# Designing a minibinder for an SCP-2 family protein

The target is an SCP-2 sterol transfer family protein from Actinomycetota.

Target sequence: MEKYPFLSPEWIERVRDIRQAYSVQSDTPSVDVAIRMNQIVTDVPFGDSEVKIYIDSSEGFIDIELGELEDAEITIRIDYETAKSIFVDLDFQVAMTAFMAGKIRVTGDFTKLIALQSAFSPESLSPNEIVAKIKDLTS

Starting binder: GPERRRDIARAYAYFLILMGAQDPEDLEELLRQLEDFVREKGLSAREVYERLKAIVRKYGPDETPDTAEMVLERIRELAREQQ

Here is the predicted structure of the unmutated complex.
């Protein structure tokens, strides 16, 4: 199976393909909370060392794309290896450690993150099949 | 029960997001919201304090951040008010 660097343009495209494939299946869970969020990922091992992505769930499905929303409700600044451990490996111990160490910087409407709860609980995560497919394509 | 576990998990989310807050005004507002959440849900502030302290001990850096100590002290004060 081909693998793509986390957050590379190719990775974003493959993740979009996975999300679109599962969105046509009627049994795929969706996020009930609408959020528009930017992430600034630092220390990226390719390109300009920094990647901006946005997450937009305001239309009832999750969009994850390279770029930046002008009116994002929240912005997160996080280093590449920490972000990869959290969002690909779903390692909640790393997430807790990173928050406690001040390695995850948050500005904007914090109440949106609190409403998601799923960001901080393994029991609230999306179906494991999507997670496994994303992990399998990630280098 | 499950609802109480969900409420405790939400208190954890407040705490973790507080650790990432950059502006003093956001920090104070989030802390006030955490206190109000504990009161509104009828949570034991002492239980919340002990659980958050355990998170700091298990996942925190070798040095406890000033923010973590501030939040723990505010929740301990709330626990005293409940006694």
């Amino acid at each position: 199976m081909e693998k793509y660097p986390f957050l590379s343009p190719e990775w974003i495209e493959r993740v979009r393909d996975i999300r679109q494939a599962y969105s046509v299946q009627s049994d795929t869970p969706s996020v009930d909370v609408a959020i528009r969020m930017n992430q600034i990922v630092t220390d990226v091992p390719f390109g300009d060392s920094e990647v901006k992505i946005y997450i937009d769930s305001s239309e009832g499905f999750i969009d994850i794309e390279l770029g930046e929303l002008e009116d994002a409700e929240i912005t997160i600044r996080i280093d590449y290896e920490t972000a990869k451990s959290i969002f690909v490996d779903l390692d909640f111990q790393v997430a807790m450690t990173a928050f406690m160490a001040g390695k995850i910087r948050v500005t904007g409407d914090f109440t949106k993150l609190i409403a998601l709860q799923s960001a901080f609980s393994p029991e609230s995560l999306s179906p494991n099949e999507i997670v496994a497919k994303i992990k399998d394509l990630t280098s | 029960g499950p609802e109480r576990r969900r409420d405790i998990a939400r208190a954890y989310a407040y705490f973790l997001i507080l650790m990432g807050a950059q502006d003093p005004e956001d920090l104070e507002e989030l802390l006030r919201q955490l206190e109000d959440f504990v009161r509104e849900k009828g949570l034991s502030a002492r239980e919340v304090y002990e659980r958050l302290k355990a998170i700091v001990r298990k996942y925190g850096p070798d040095e406890t951040p000033d923010t973590a100590e501030m939040v723990l002290e505010r929740i301990r004060e709330l626990a005293r008010e409940q006694q």

None of these binders has been made or assayed; their structures and binding effects are all predictions.

## The binder's loops and helices

The first candidate combines A21P and Q22E, and the prediction is impaired binding relative to the starting design. In the original binder loop, Ala21 grazes target Val106, while Gln22 hydrogen-bonds to target Arg105 and rests against it and Thr107. The variant has no reliable bound structure, and neither mutation can be blamed alone. The starting design remains the running best.

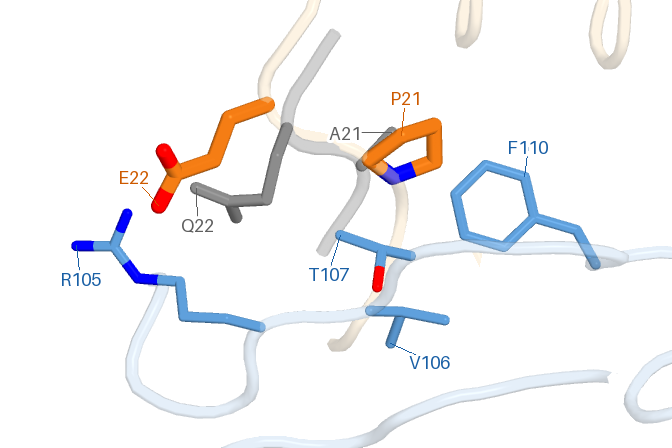
A21P and Q22E overlaid on the earlier pose near target Arg105, Val106, Thr107 and Phe110, with old side chains gray, new ones orange and target residues blue. In every panel, a dashed line is a polar contact in that particular model; the text counts only contacts that most of the models share.

Engagement of the target by the G60W candidate is predicted to wane. Binder Gly60 sits in a loop, just brushing target Met100, and the variant cannot be placed with confidence. The loop may need glycine's small size or backbone freedom.

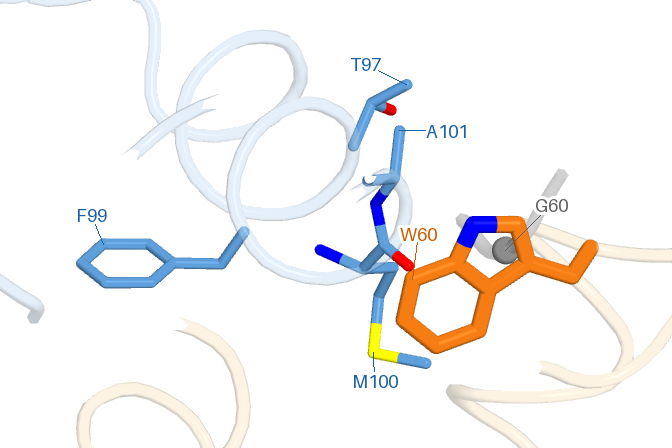
G60W overlaid on the earlier pose near target Thr97, Phe99, Met100 and Ala101.

The binder bearing Y59S is expected to engage the target less tightly than the running best. Tyr59, on binder helix 3, lies against target Gln93 and Met96. Serine is probably too short to cover that surface, and its complex is uncertain.

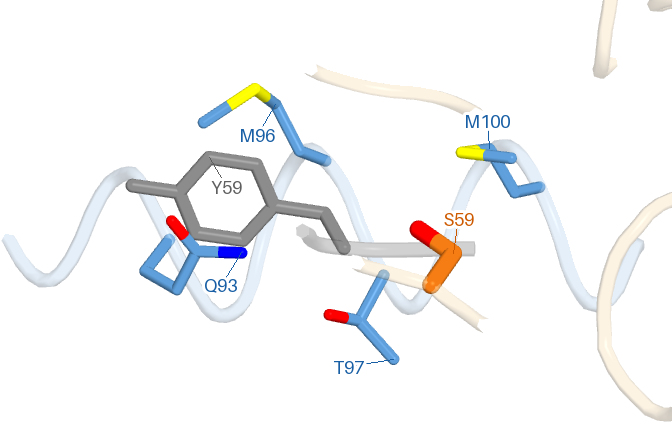
Y59S beside target Gln93, Met96, Thr97 and Met100.

Should E35D be made, recognition of the target is predicted to deteriorate. Glu35, on binder helix 2, has no consistent target contact, and the variant yields no dependable complex. The contacts do not explain this result.

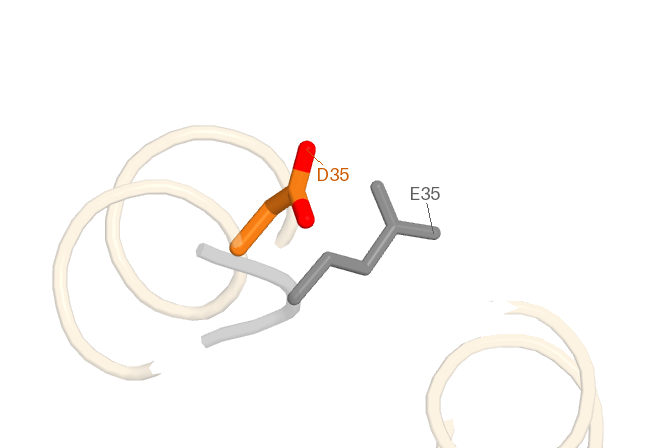
E35D, with no target residue close enough to draw.

For Y14F, the model indicates impaired binding. Tyr14, on binder helix 1, leans on target Ile114. Phenylalanine keeps the ring, yet the binder's placement becomes uncertain, suggesting a role for the missing hydroxyl.

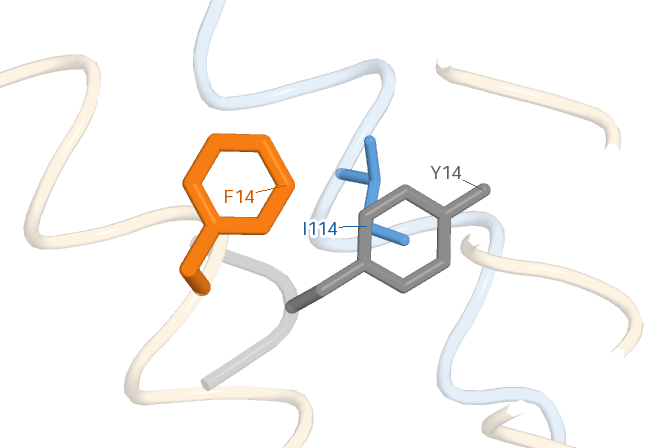
Y14F beside target Ile114.

## The target strand at Arg105 and Val106

With G20R, modelled engagement of the target weakens. Gly20 ends binder helix 1 and forms a backbone-to-backbone hydrogen bond with target Val106. Such a close approach probably leaves little room for arginine, which gives no reliable bound structure.

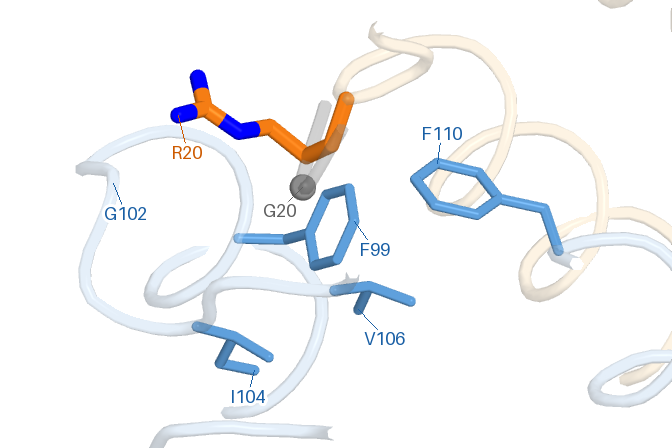
G20R among target Phe99, Gly102, Ile104, Val106 and Phe110.

The candidate bearing A21T is predicted to engage the target more tightly than the running best. Like alanine, threonine grazes target Val106, but it also just reaches Phe110. Binder Ile17 gains packing against target Val106, while the binder loses Arg10's hydrogen bond to target Gln117, Met19's contact with target Phe99 and Gln22's with target Thr107. Better filling of a hydrophobic space may outweigh these losses. A21T is carried forward.

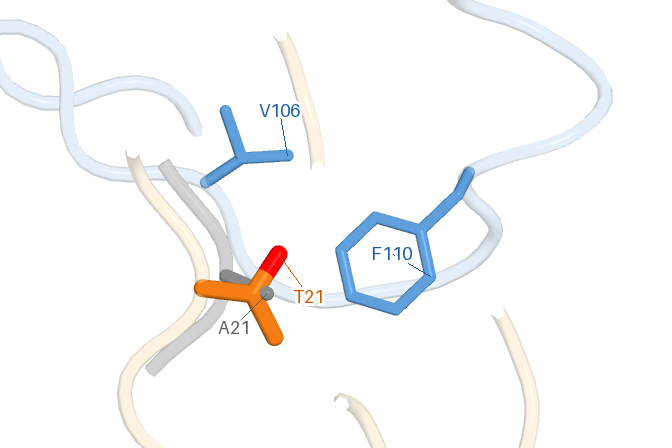
A21T beside target Val106 and Phe110.

Should Q22D and P61A be added together, recognition is expected to improve. Binder Gln22 now merely rests against target Arg105, whereas the negatively charged Asp22 forms a salt bridge with it. In another binder loop, Ala61 gives up proline's contact with target Met100, and elsewhere Met19 regains target Phe99. Charge pairing is a plausible cause, although neither mutation is examined alone. Both join the running best.

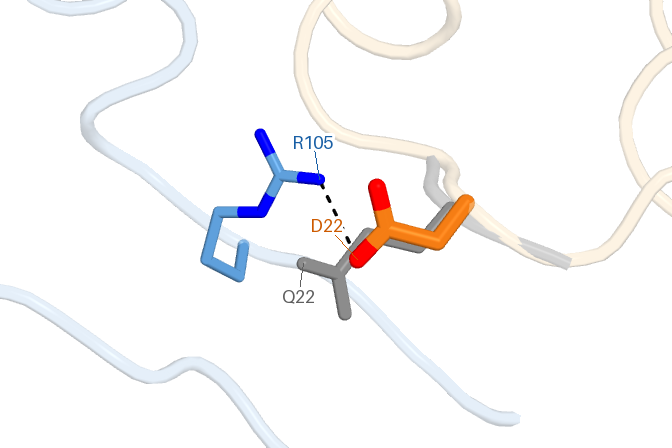
Q22D beside target Arg105.

## Contacts with the target's helices

The prediction for A9L is essentially unaltered binding. On binder helix 1, alanine and leucine alike only skim target Gln117, so the extra bulk appears to add little. The running best keeps Ala9.

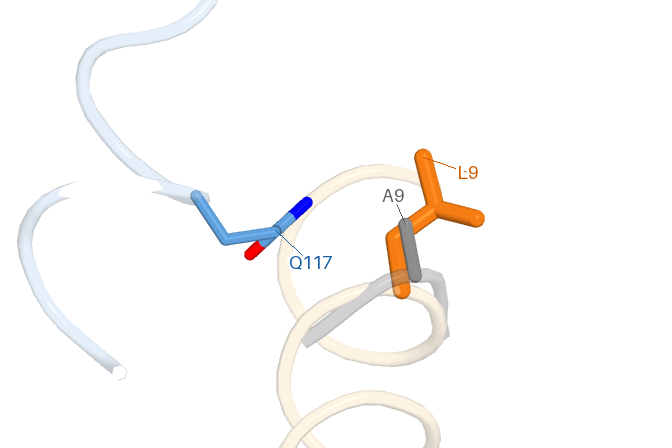
A9L beside target Gln117.

Predicted engagement by the D26F candidate falls sharply. Asp26, on binder helix 2, lies against target Phe110. Two aromatic rings can pack well, but this variant has no trustworthy placement, perhaps because a second ring does not fit here.

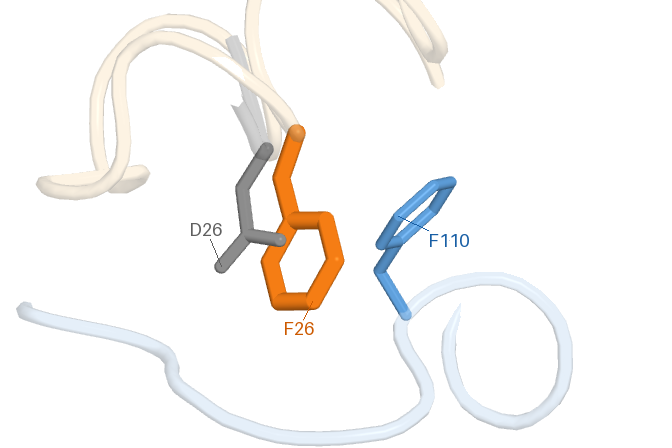
D26F beside target Phe110.

The binder bearing G60M is computed to hold the target far less tightly than the running best. Where glycine only brushes target Met100, methionine presses against both Met100 and Ala101. However, binder Ile55 loses target Met96 and Met100, and binder Met19 loses target Phe99. Together with G60W, this suggests that bulk in this loop position disturbs the surrounding fit.

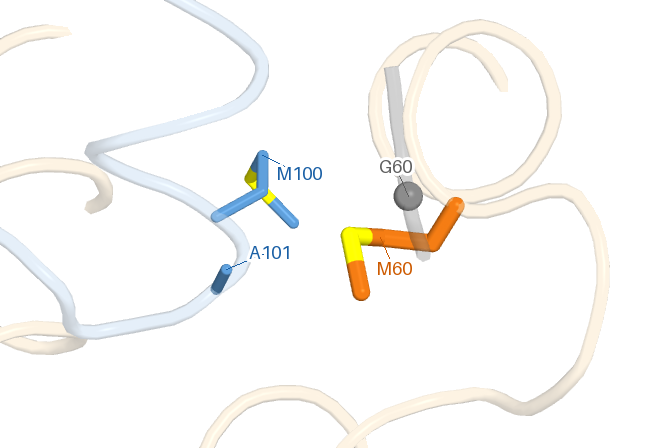
G60M beside target Met100 and Ala101.

If Y14F is made in the present running best, recognition is predicted to deteriorate greatly. Binder Phe14 retains tyrosine's contact with target Ile114, while binder Ile55 loses target Met100. The hydroxyl again seems to matter, though the contacts do not reveal why.

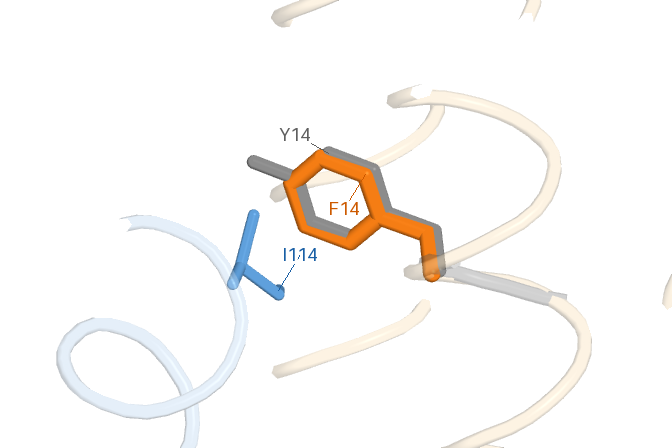
Y14F next to target Ile114.

## The surface around target Phe110

For T21L, the model indicates improved binding. In the running best, binder Thr21 only grazes target Arg105. Leu21 settles against target Val106 and Phe110, and its backbone hydrogen-bonds to Arg105, as the backbones of binder Met19 and Gly20 now do too. Binder Gln33 gains a hydrogen bond to target Thr111, although Met19 loses target Phe99. The larger nonpolar side chain probably anchors the loop where these bonds can form. T21L is carried forward.

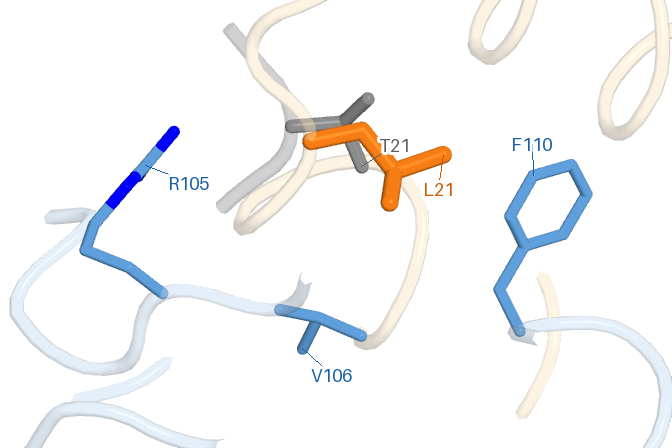
T21L beside target Arg105, Val106 and Phe110.

Engagement by the candidate combining A13H and L30W is expected to drop steeply. Ala13, on binder helix 1, sits against target Gln117, and Leu30, on helix 2, against target Phe110. Either enlargement could crowd the interface, but the variant's complex is uncertain and their effects cannot be separated.

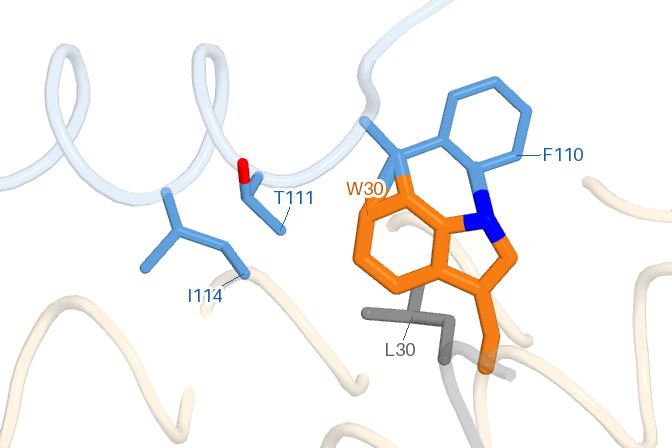
L30W beside target Phe110, Thr111 and Ile114.

The binder bearing I17K and D22Y is predicted to engage far less tightly than the running best. Ile17, on binder helix 1, nestles against target Leu113 and Ile114, a poor setting for a charged lysine. Tyrosine, meanwhile, cannot reproduce binder Asp22's salt bridge to target Arg105. No reliable complex emerges, and either mutation could be responsible.

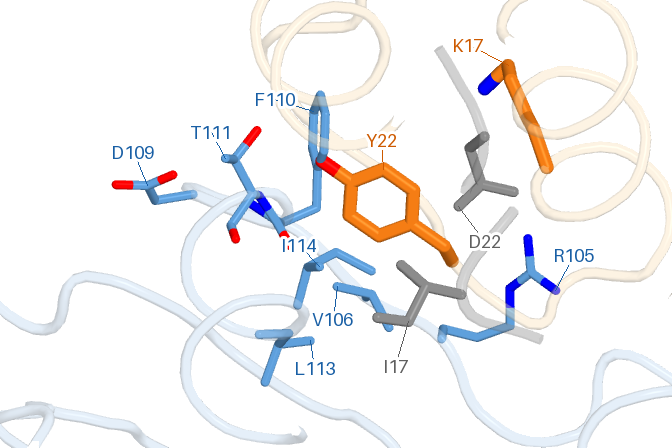
I17K and D22Y overlaid on the earlier pose near target Arg105, Phe110, Leu113 and Ile114.

Should L16I and D26F be made together, modelled recognition deteriorates severely. Leu16, on binder helix 1, contacts target Met96 and Phe99, and binder Asp26 contacts target Phe110. The variant cannot be placed confidently. Since D26F alone already carries a large penalty, the effect of L16I remains unknown.

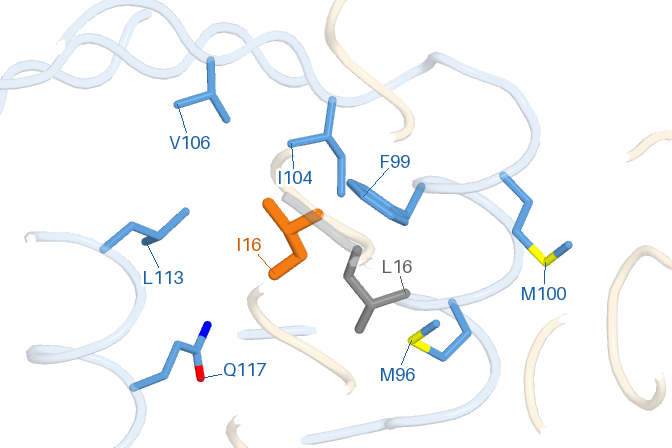
L16I among target residues including Met96, Phe99 and Met100.

## What the target asks of a binder

The best design overall differs from the start by A21L, Q22D and P61A. It is predicted to bind far better, with a confidently modelled interface.

Final binder: GPERRRDIARAYAYFLILMGLDDPEDLEELLRQLEDFVREKGLSAREVYERLKAIVRKYGADETPDTAEMVLERIRELAREQQ

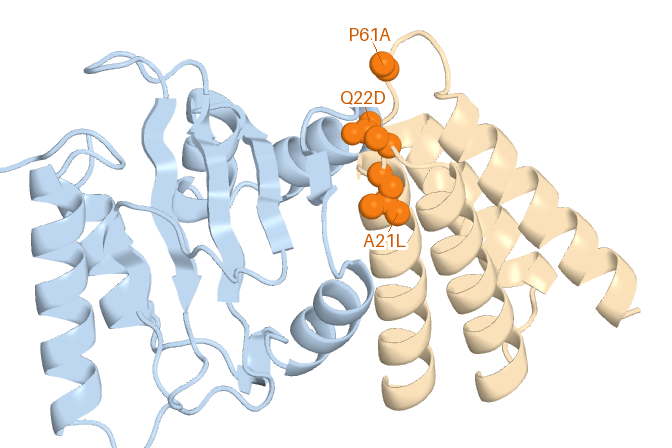
The final complex, with the target pale blue, the binder pale orange and the side chains changed by A21L, Q22D and P61A as orange spheres.

The predictions favor a binder that fits closely against the target strand at Arg105 and Val106. Glycine at binder position 20 supplies backbone pairing, and leucine at 21 covers target Val106 and Phe110. Aspartate at 22 complements target Arg105, though its benefit is seen only alongside P61A.

Around this loop, the favored interface is largely nonpolar. Binder Tyr14 and Ile17 meet target Ile114, and binder Leu30 meets target Phe110. Binder Phe15, Leu16, Met19, Ile55, Val56 and Tyr59 together cover target Met96, Phe99 and Met100. Binder Arg10 and Gln33 add hydrogen bonds to target Ser118 and Thr111, respectively.

The predictions also favor keeping tyrosine at binder positions 14 and 59 and glutamate at 35, while avoiding arginine at 20, phenylalanine at 26 and bulky residues at 60. Charge at 17 and enlargement at 13 or 30 are suspect, on the evidence of paired mutations only. Added hydrophobic bulk is thus predicted to help at position 21, but is no general route to tighter binding.